The target is a probable phosphoglycerate mutase from Hyphomicrobiales.

Target sequence, possibly a single domain: MSWQASPLARTRDTMILARAELGLPAEGVVFDERLKEFTFGRWEGKTWPEVCAEDPVGAKERDRDKWGFRPPGGESYADLALRLQPWLEAQQRPAVVASHGGVARALMHLIGGLVVERAPNADIWQGRVLVFAAGRFDWI

Starting nanobody, numbered sequentially like the target: QVQLVESGGGLVQAGGSLRLSCAASGSISRILQRGWYRQAPGKQRELVAAITFLGITNYADSVKGRFTLSRDNAKNTVYLQMNSLKPEDTAVYYCNVLTSSSYWGQGTQVTVSS

Backbone model:
Amino acid sequence: MSWQASPLARTRDTMILARAELGLPAEGVVFDERLKEFTFGRWEGKTWPEVCAEDPVGAKERDRDKWGFRPPGGESYADLALRLQPWLEAQQRPAVVASHGGVARALMHLIGGLVVERAPNADIWQGRVLVFAAGRFDWI
Amino acid sequence: QVQLVESGGGLVQAGGSLRLSCAASGSISRILQRGWYRQAPGKQRELVAAITFLGITNYADSVKGRFTLSRDNAKNTVYLQMNSLKPEDTAVYYCNVLTSSSYWGQGTQVTVSS
């Protein structure tokens, strides 16, 4: 079993704490840039009401196509899924991953069987573990 | 640039079968998913069947057990085997290839008569 995480502080800390609870050392985690959340570009740091007020056209475009829409200077779910593809192809054994909600939703599509029309709206449960099998996913 | 060539549509009696095919060509970079959508008159386009690059399939509930999606990677082709066809399966069927964008075929008409 491999242990992997996004290199961001919050996911690094989550992984270290989870391993400590299991009696595992902090060493032995692979940090991978491909596991980072998608970027929101010029929408970074804004609330949804602020986005709607400042970029109403972009907000409507996102609502029409949440999978394919790119915030100005940012990434879409499609972009995120494309950078996850080589990471997925490189996996040779089960992995424990600390990452982000956008990555989880992209994986719900790519390996969990959720269609692109629904994946961007999937619920993310912070106190549970998302488990994937071919064509399925469950929270435990 | 991806080009999609659909074939296999037509008129068939209820209970019959058809096999659709979609060959992809051109500058085929990373493909996330391939599949089929359909649109009946007055309805929204809906997913029929899709397969991701990892081989994960998804079928609409209305076609499960009757339709089978398969692929031939050597030919860059996906197939939709449609068995036990019903009049409500009548629609234009569109091949779809998902990358950073969606690519669509021109559509092929499937008409199921009673």

All structures and binding effects described here come from computational prediction, not from laboratory measurement.

Round 1 mutates the binder with Q33R+N58D, and predicted affinity is much lower. Q33 in CDR1 only grazes the target's H109, while N58 in CDR2 hydrogen-bonds to the target's G113 backbone and rests against V115. Aspartate cannot donate a hydrogen bond as asparagine can, which may matter, but the variant has no reliable pose to check. The starting sequence remains the working design.

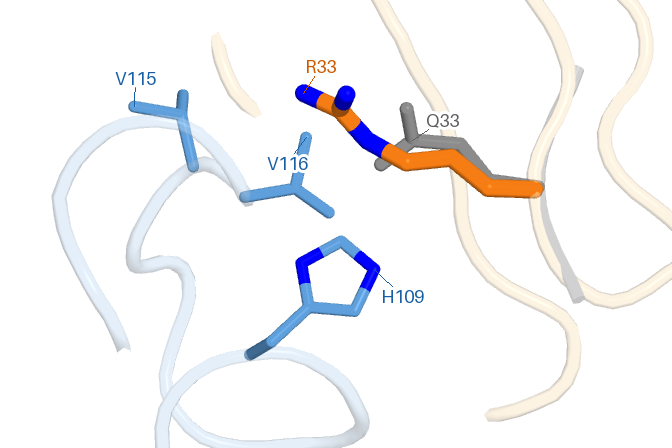
Q33R overlaid on the earlier pose near H109, V115 and V116, with the old side chain gray, the new one orange and target residues blue. Each close-up shows one of several predicted models, with close polar atoms joined by dashes; the text follows the consensus of the predictions, so the two can differ.

Round 2, R30G+L98F, also gives far lower predicted affinity. Glycine removes the CDR1 side chain lying against the target's Q85 and P86. Phenylalanine adds bulk in CDR3, where leucine just reaches the target's W67, H109 and V116. Either could explain why the model finds no convincing complex.

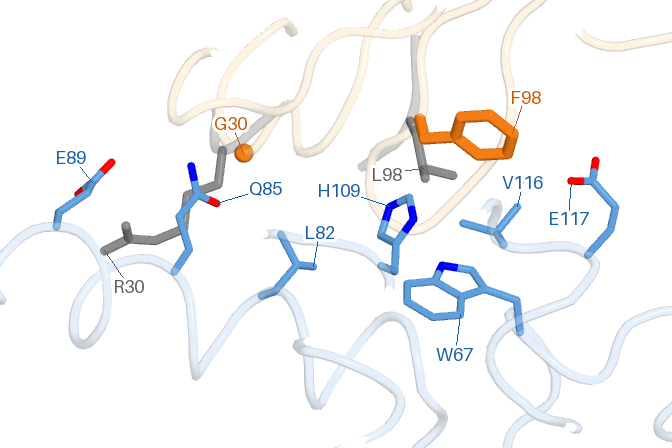
R30G and L98F near target W67, Q85, H109 and V116.

With I56L+S100A in round 3, predicted affinity is essentially unchanged. In CDR2, leucine keeps isoleucine's contacts with the target's I111 and G135 but loses A134, and alanine in CDR3 brushes the same residues as serine. The binder's T52 loses its hydrogen bond to the target's L110 backbone and L54 leaves I111, at no evident net cost. Neither mutation is kept.

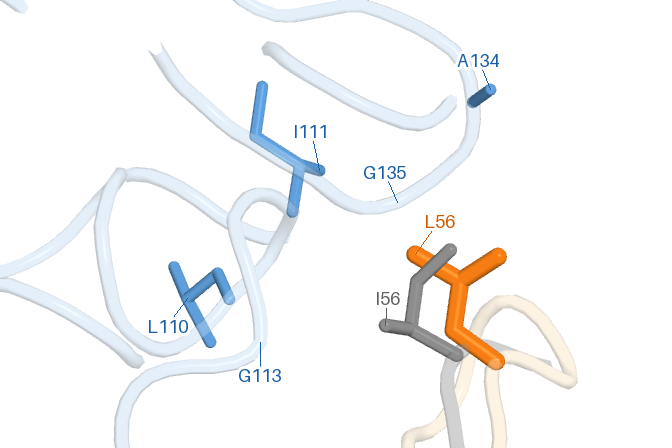
I56L beside target I111, A134 and G135.

Round 4 tries I31F+T52K, and predicted affinity is lower. I31 in CDR1 hardly meets the target's Q85, whereas T52 in CDR2 hydrogen-bonds to the target's L110 backbone. A long, charged lysine may not fit so close to the main chain, though the variant's placement is uncertain.

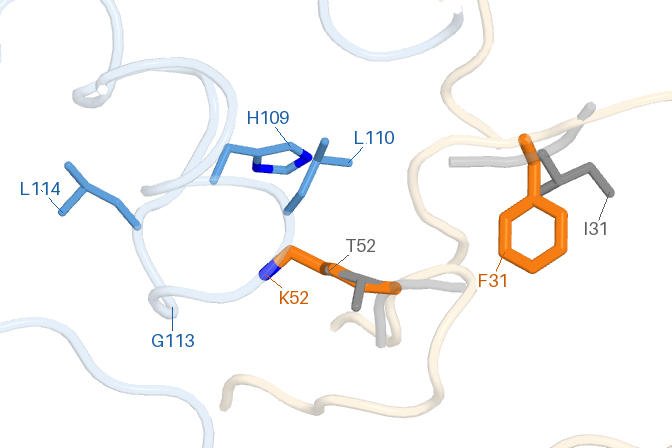
I31F and T52K with target H109, L110 and G113.

R30M+S100D, in round 5, leaves predicted affinity much lower, with no dependable pose. Methionine removes the charge beside the target's Q85 and P86. Aspartate adds one where serine skims the target's R70, A78, D79 and L82, and repulsion from D79 could outweigh attraction to R70.

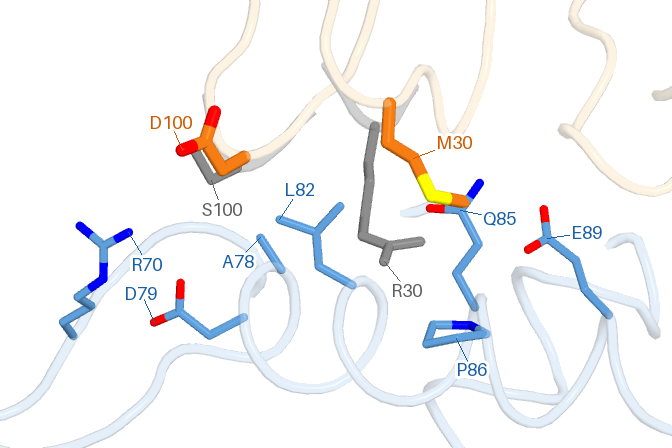
R30M and S100D overlaid on the earlier pose near target R70, D79, Q85 and P86.

Round 6 tests I56V+S100D, and predicted affinity is again far lower. Valine shortens the side chain that covers the target's I111, A134 and G135, and no clear pose emerges. S100D is common to this loss and the previous one, making it the likelier cause, although it is never tested alone.

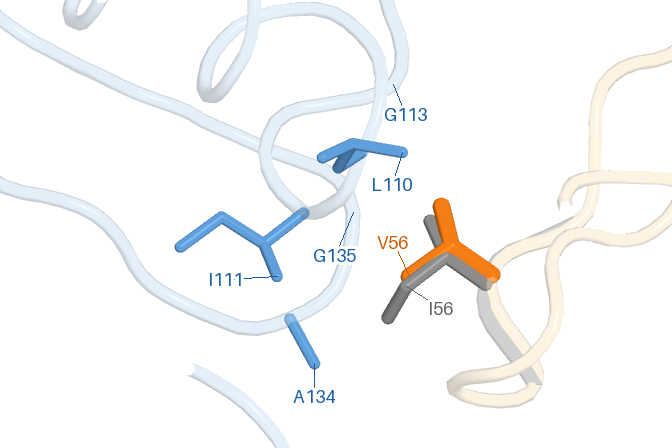
I56V beside target I111, A134 and G135.

For L32E+F53H in round 7, predicted affinity is much lower. L32 in CDR1 sits on the target's A81 and L82, and F53 in CDR2 lies across its Q85, L88, E89 and L110. The variant cannot be placed reliably, plausibly because both mutations bring polar groups onto a largely hydrophobic helical surface.

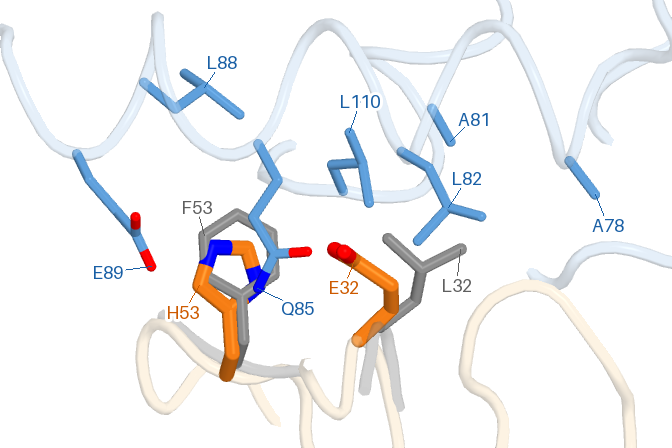
L32E and F53H overlaid on the earlier pose near target A81, L82, L88 and L110.

Round 8 introduces Q33Y+I56Y, with far lower predicted affinity. One ring replaces a glutamine near the target's H109, and the other an isoleucine against its I111, A134 and G135. Crowding is a reasonable guess, but there is no trustworthy pose to show it.

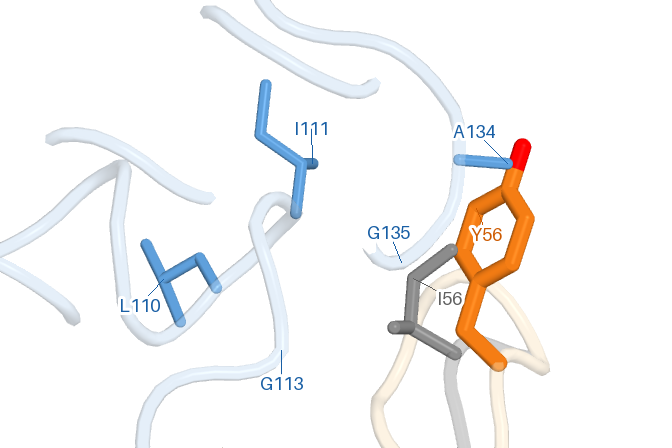
I56Y overlaid on the earlier pose near target I111, A134 and G135.

In round 9, I31F+F53R leaves predicted affinity about the same. F31 only brushes the target's L82 and Q85. R53 gives up the ring's packing on the target's L88 and L110 but stays on Q85 and forms a salt bridge with E89, which may compensate. Nearby, CDR1 gains contacts while the rest of CDR2 loses some. Since I31F is tolerated here, T52K looks the likelier problem in round 4. The working design is unchanged.

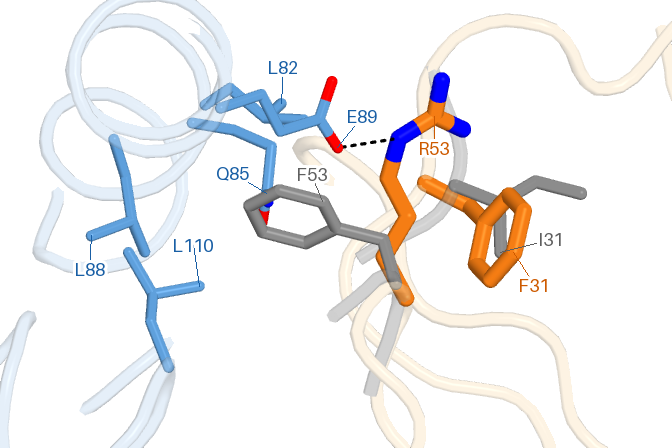
I31F and F53R with target L82, Q85 and E89.

Round 10 brings L32Y+F53N, and predicted affinity is much lower, with no credible pose. Tyrosine may be too large for leucine's place on the target's A81 and L82. Asparagine probably offers neither phenylalanine's cover of the target's L88 and L110 nor arginine's reach to E89.

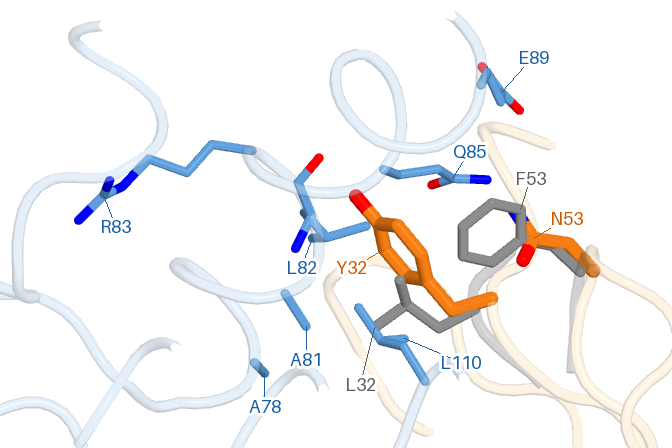
L32Y and F53N overlaid on the earlier pose near target A81, L82, E89 and L110.

N58G+S100Y in round 11 likewise makes predicted affinity far lower. Glycine deletes the side chain that engages the target's G113 backbone and V115, while tyrosine puts a large ring near its A78, D79 and L82. With the pose unresolved, the two effects cannot be separated.

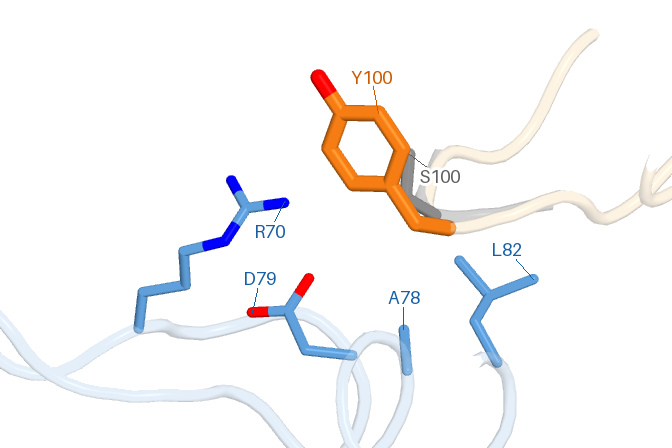
S100Y overlaid on the earlier pose near target R70, A78, D79 and L82.

Round 12 makes L32I+F53Y, and predicted affinity is higher. I32 holds the target's A81 and L82 and adds A78. Y53 preserves the ring's contacts, with a hydroxyl that may suit the target's polar Q85 and E89. The binder's R30 gains a hydrogen bond to Q85 and its L98 settles against V116, although T52 loses its hydrogen bond and I56 leaves A134. The pair is carried forward as the working design.

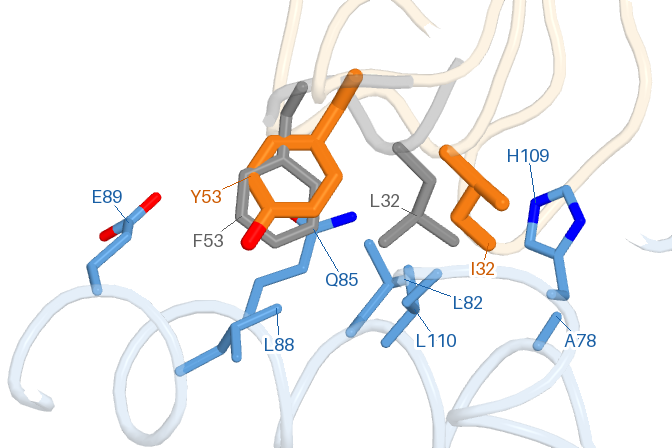
L32I and F53Y with target A78, L82, Q85, E89 and L110.

Round 13 applies T52E+Y53V to that design, and predicted affinity is much lower. Glutamate puts a charge where threonine lightly touches the target's H109 and L110, and valine is probably too short to span Q85, L88, E89 and L110 as tyrosine does. The model gives no firm pose.

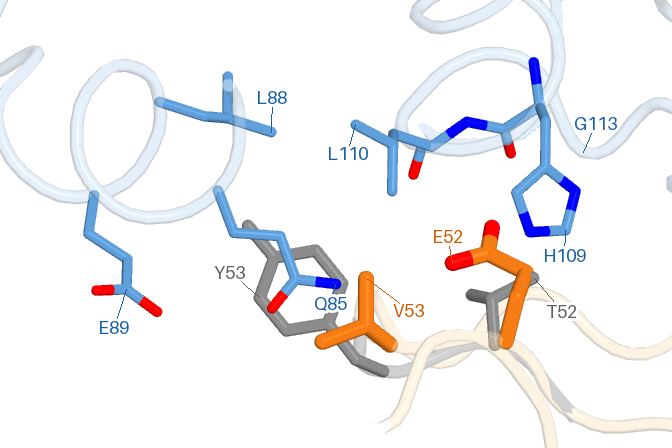
T52E and Y53V overlaid on the earlier pose near target Q85, E89, H109 and L110.

With Y53H+L98Y in round 14, predicted affinity is far lower and the pose is again uncertain. Histidine offers less hydrophobic surface to the target's L88 and L110, and tyrosine may crowd its W67 and V116, where leucine now packs. Histidine at 53 and a ring at 98 each echo an earlier loss, though always alongside another mutation.

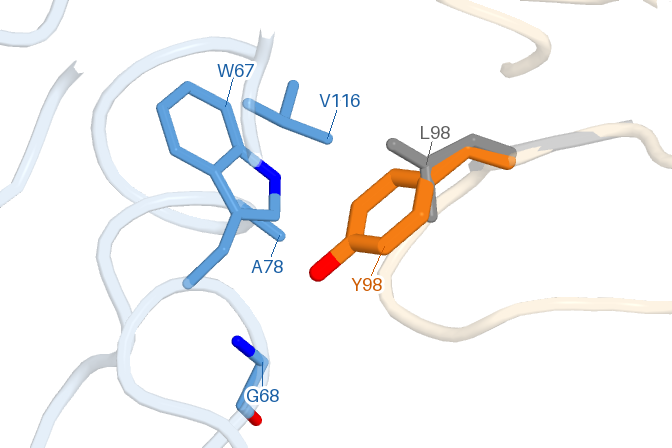
L98Y overlaid on the earlier pose near target W67 and V116.

Round 15 tests R30T+I32L, and predicted affinity is much higher. T30 trades arginine's hydrogen bond to the target's Q85 and salt bridge with E89 for packing on L82 and Q85. The restored L32 keeps the target's A78, A81 and L82, and its backbone hydrogen-bonds to H109. The binder's Q33 now packs on V115 and hydrogen-bonds to E117 and the V116 backbone. These gains seem to outweigh losses that include binder I31's backbone bond to Q85, Y53's contact with L88 and I56's with I111. CDR1 may be seating more closely, though neither mutation alone can be credited. This becomes the working design.

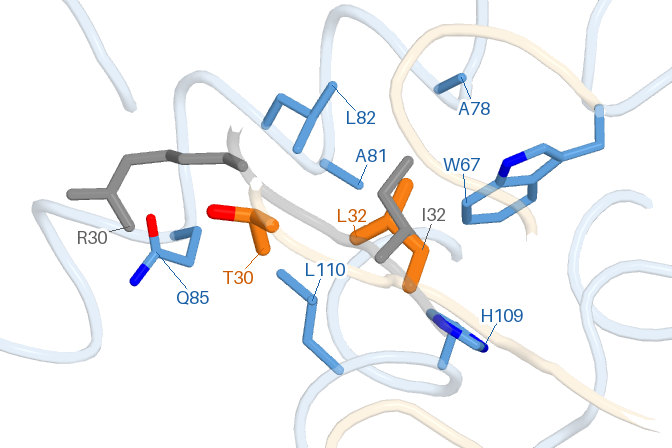
R30T and I32L with target A78, A81, L82, Q85 and H109.

In round 16, A50Y+T99V gives much lower predicted affinity and no reliable pose. A50 in CDR2 just reaches the target's V115, so tyrosine may collide with that loop. Valine removes a CDR3 hydroxyl near the target's A78 and L82, a slight contact that explains little. Both mutations are dropped.

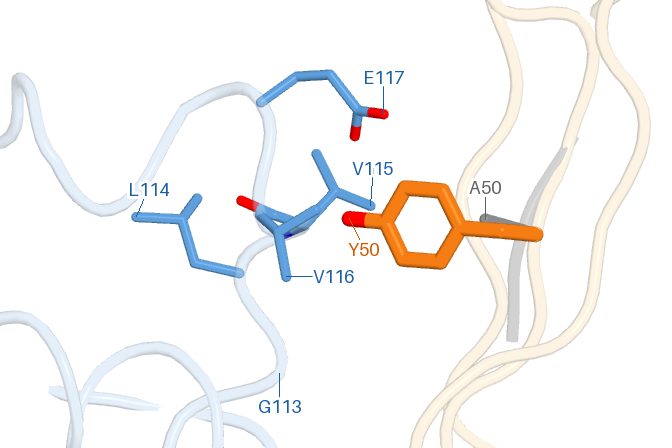
A50Y overlaid on the earlier pose near target G113, V115 and E117.

The best design is that of round 15, which differs from the start by R30T+F53Y and has far higher predicted affinity and a confidently modelled interface: QVQLVESGGGLVQAGGSLRLSCAASGSISTILQRGWYRQAPGKQRELVAAITYLGITNYADSVKGRFTLSRDNAKNTVYLQMNSLKPEDTAVYYCNVLTSSSYWGQGTQVTVSS

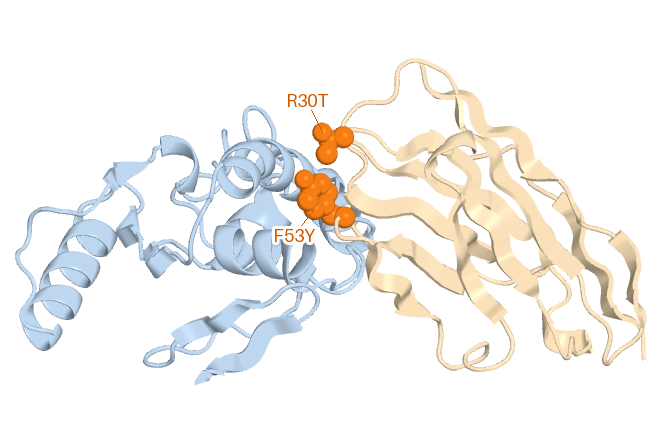
The final complex, with the target pale blue, the binder pale orange and side chains that differ from the start as orange spheres.

The predictions favor a binder that covers the target's helical surface while hydrogen-bonding to the neighboring loop. On the helices, they favor a compact threonine at binder position 30 against L82 and Q85, an aliphatic leucine at 32 on A78, A81 and L82, and tyrosine at 53, which packs on L110 and hydrogen-bonds to Q85 and E89. Along the loop, they favor neutral polar side chains: binder Q33 and framework Y37 bond to the target's E117, and N58 to its G113 backbone. A small T52 and the aliphatic L47, L54, I56 and L98 supply the surrounding packing.

Because every round pairs two mutations, the cautions are inferences. The predictions disfavor added charge at binder positions 32, 33, 52, 58 and 100, large rings at 32, 33, 50, 56, 98 and 100, glycine at 30 or 58, and shorter side chains at 53.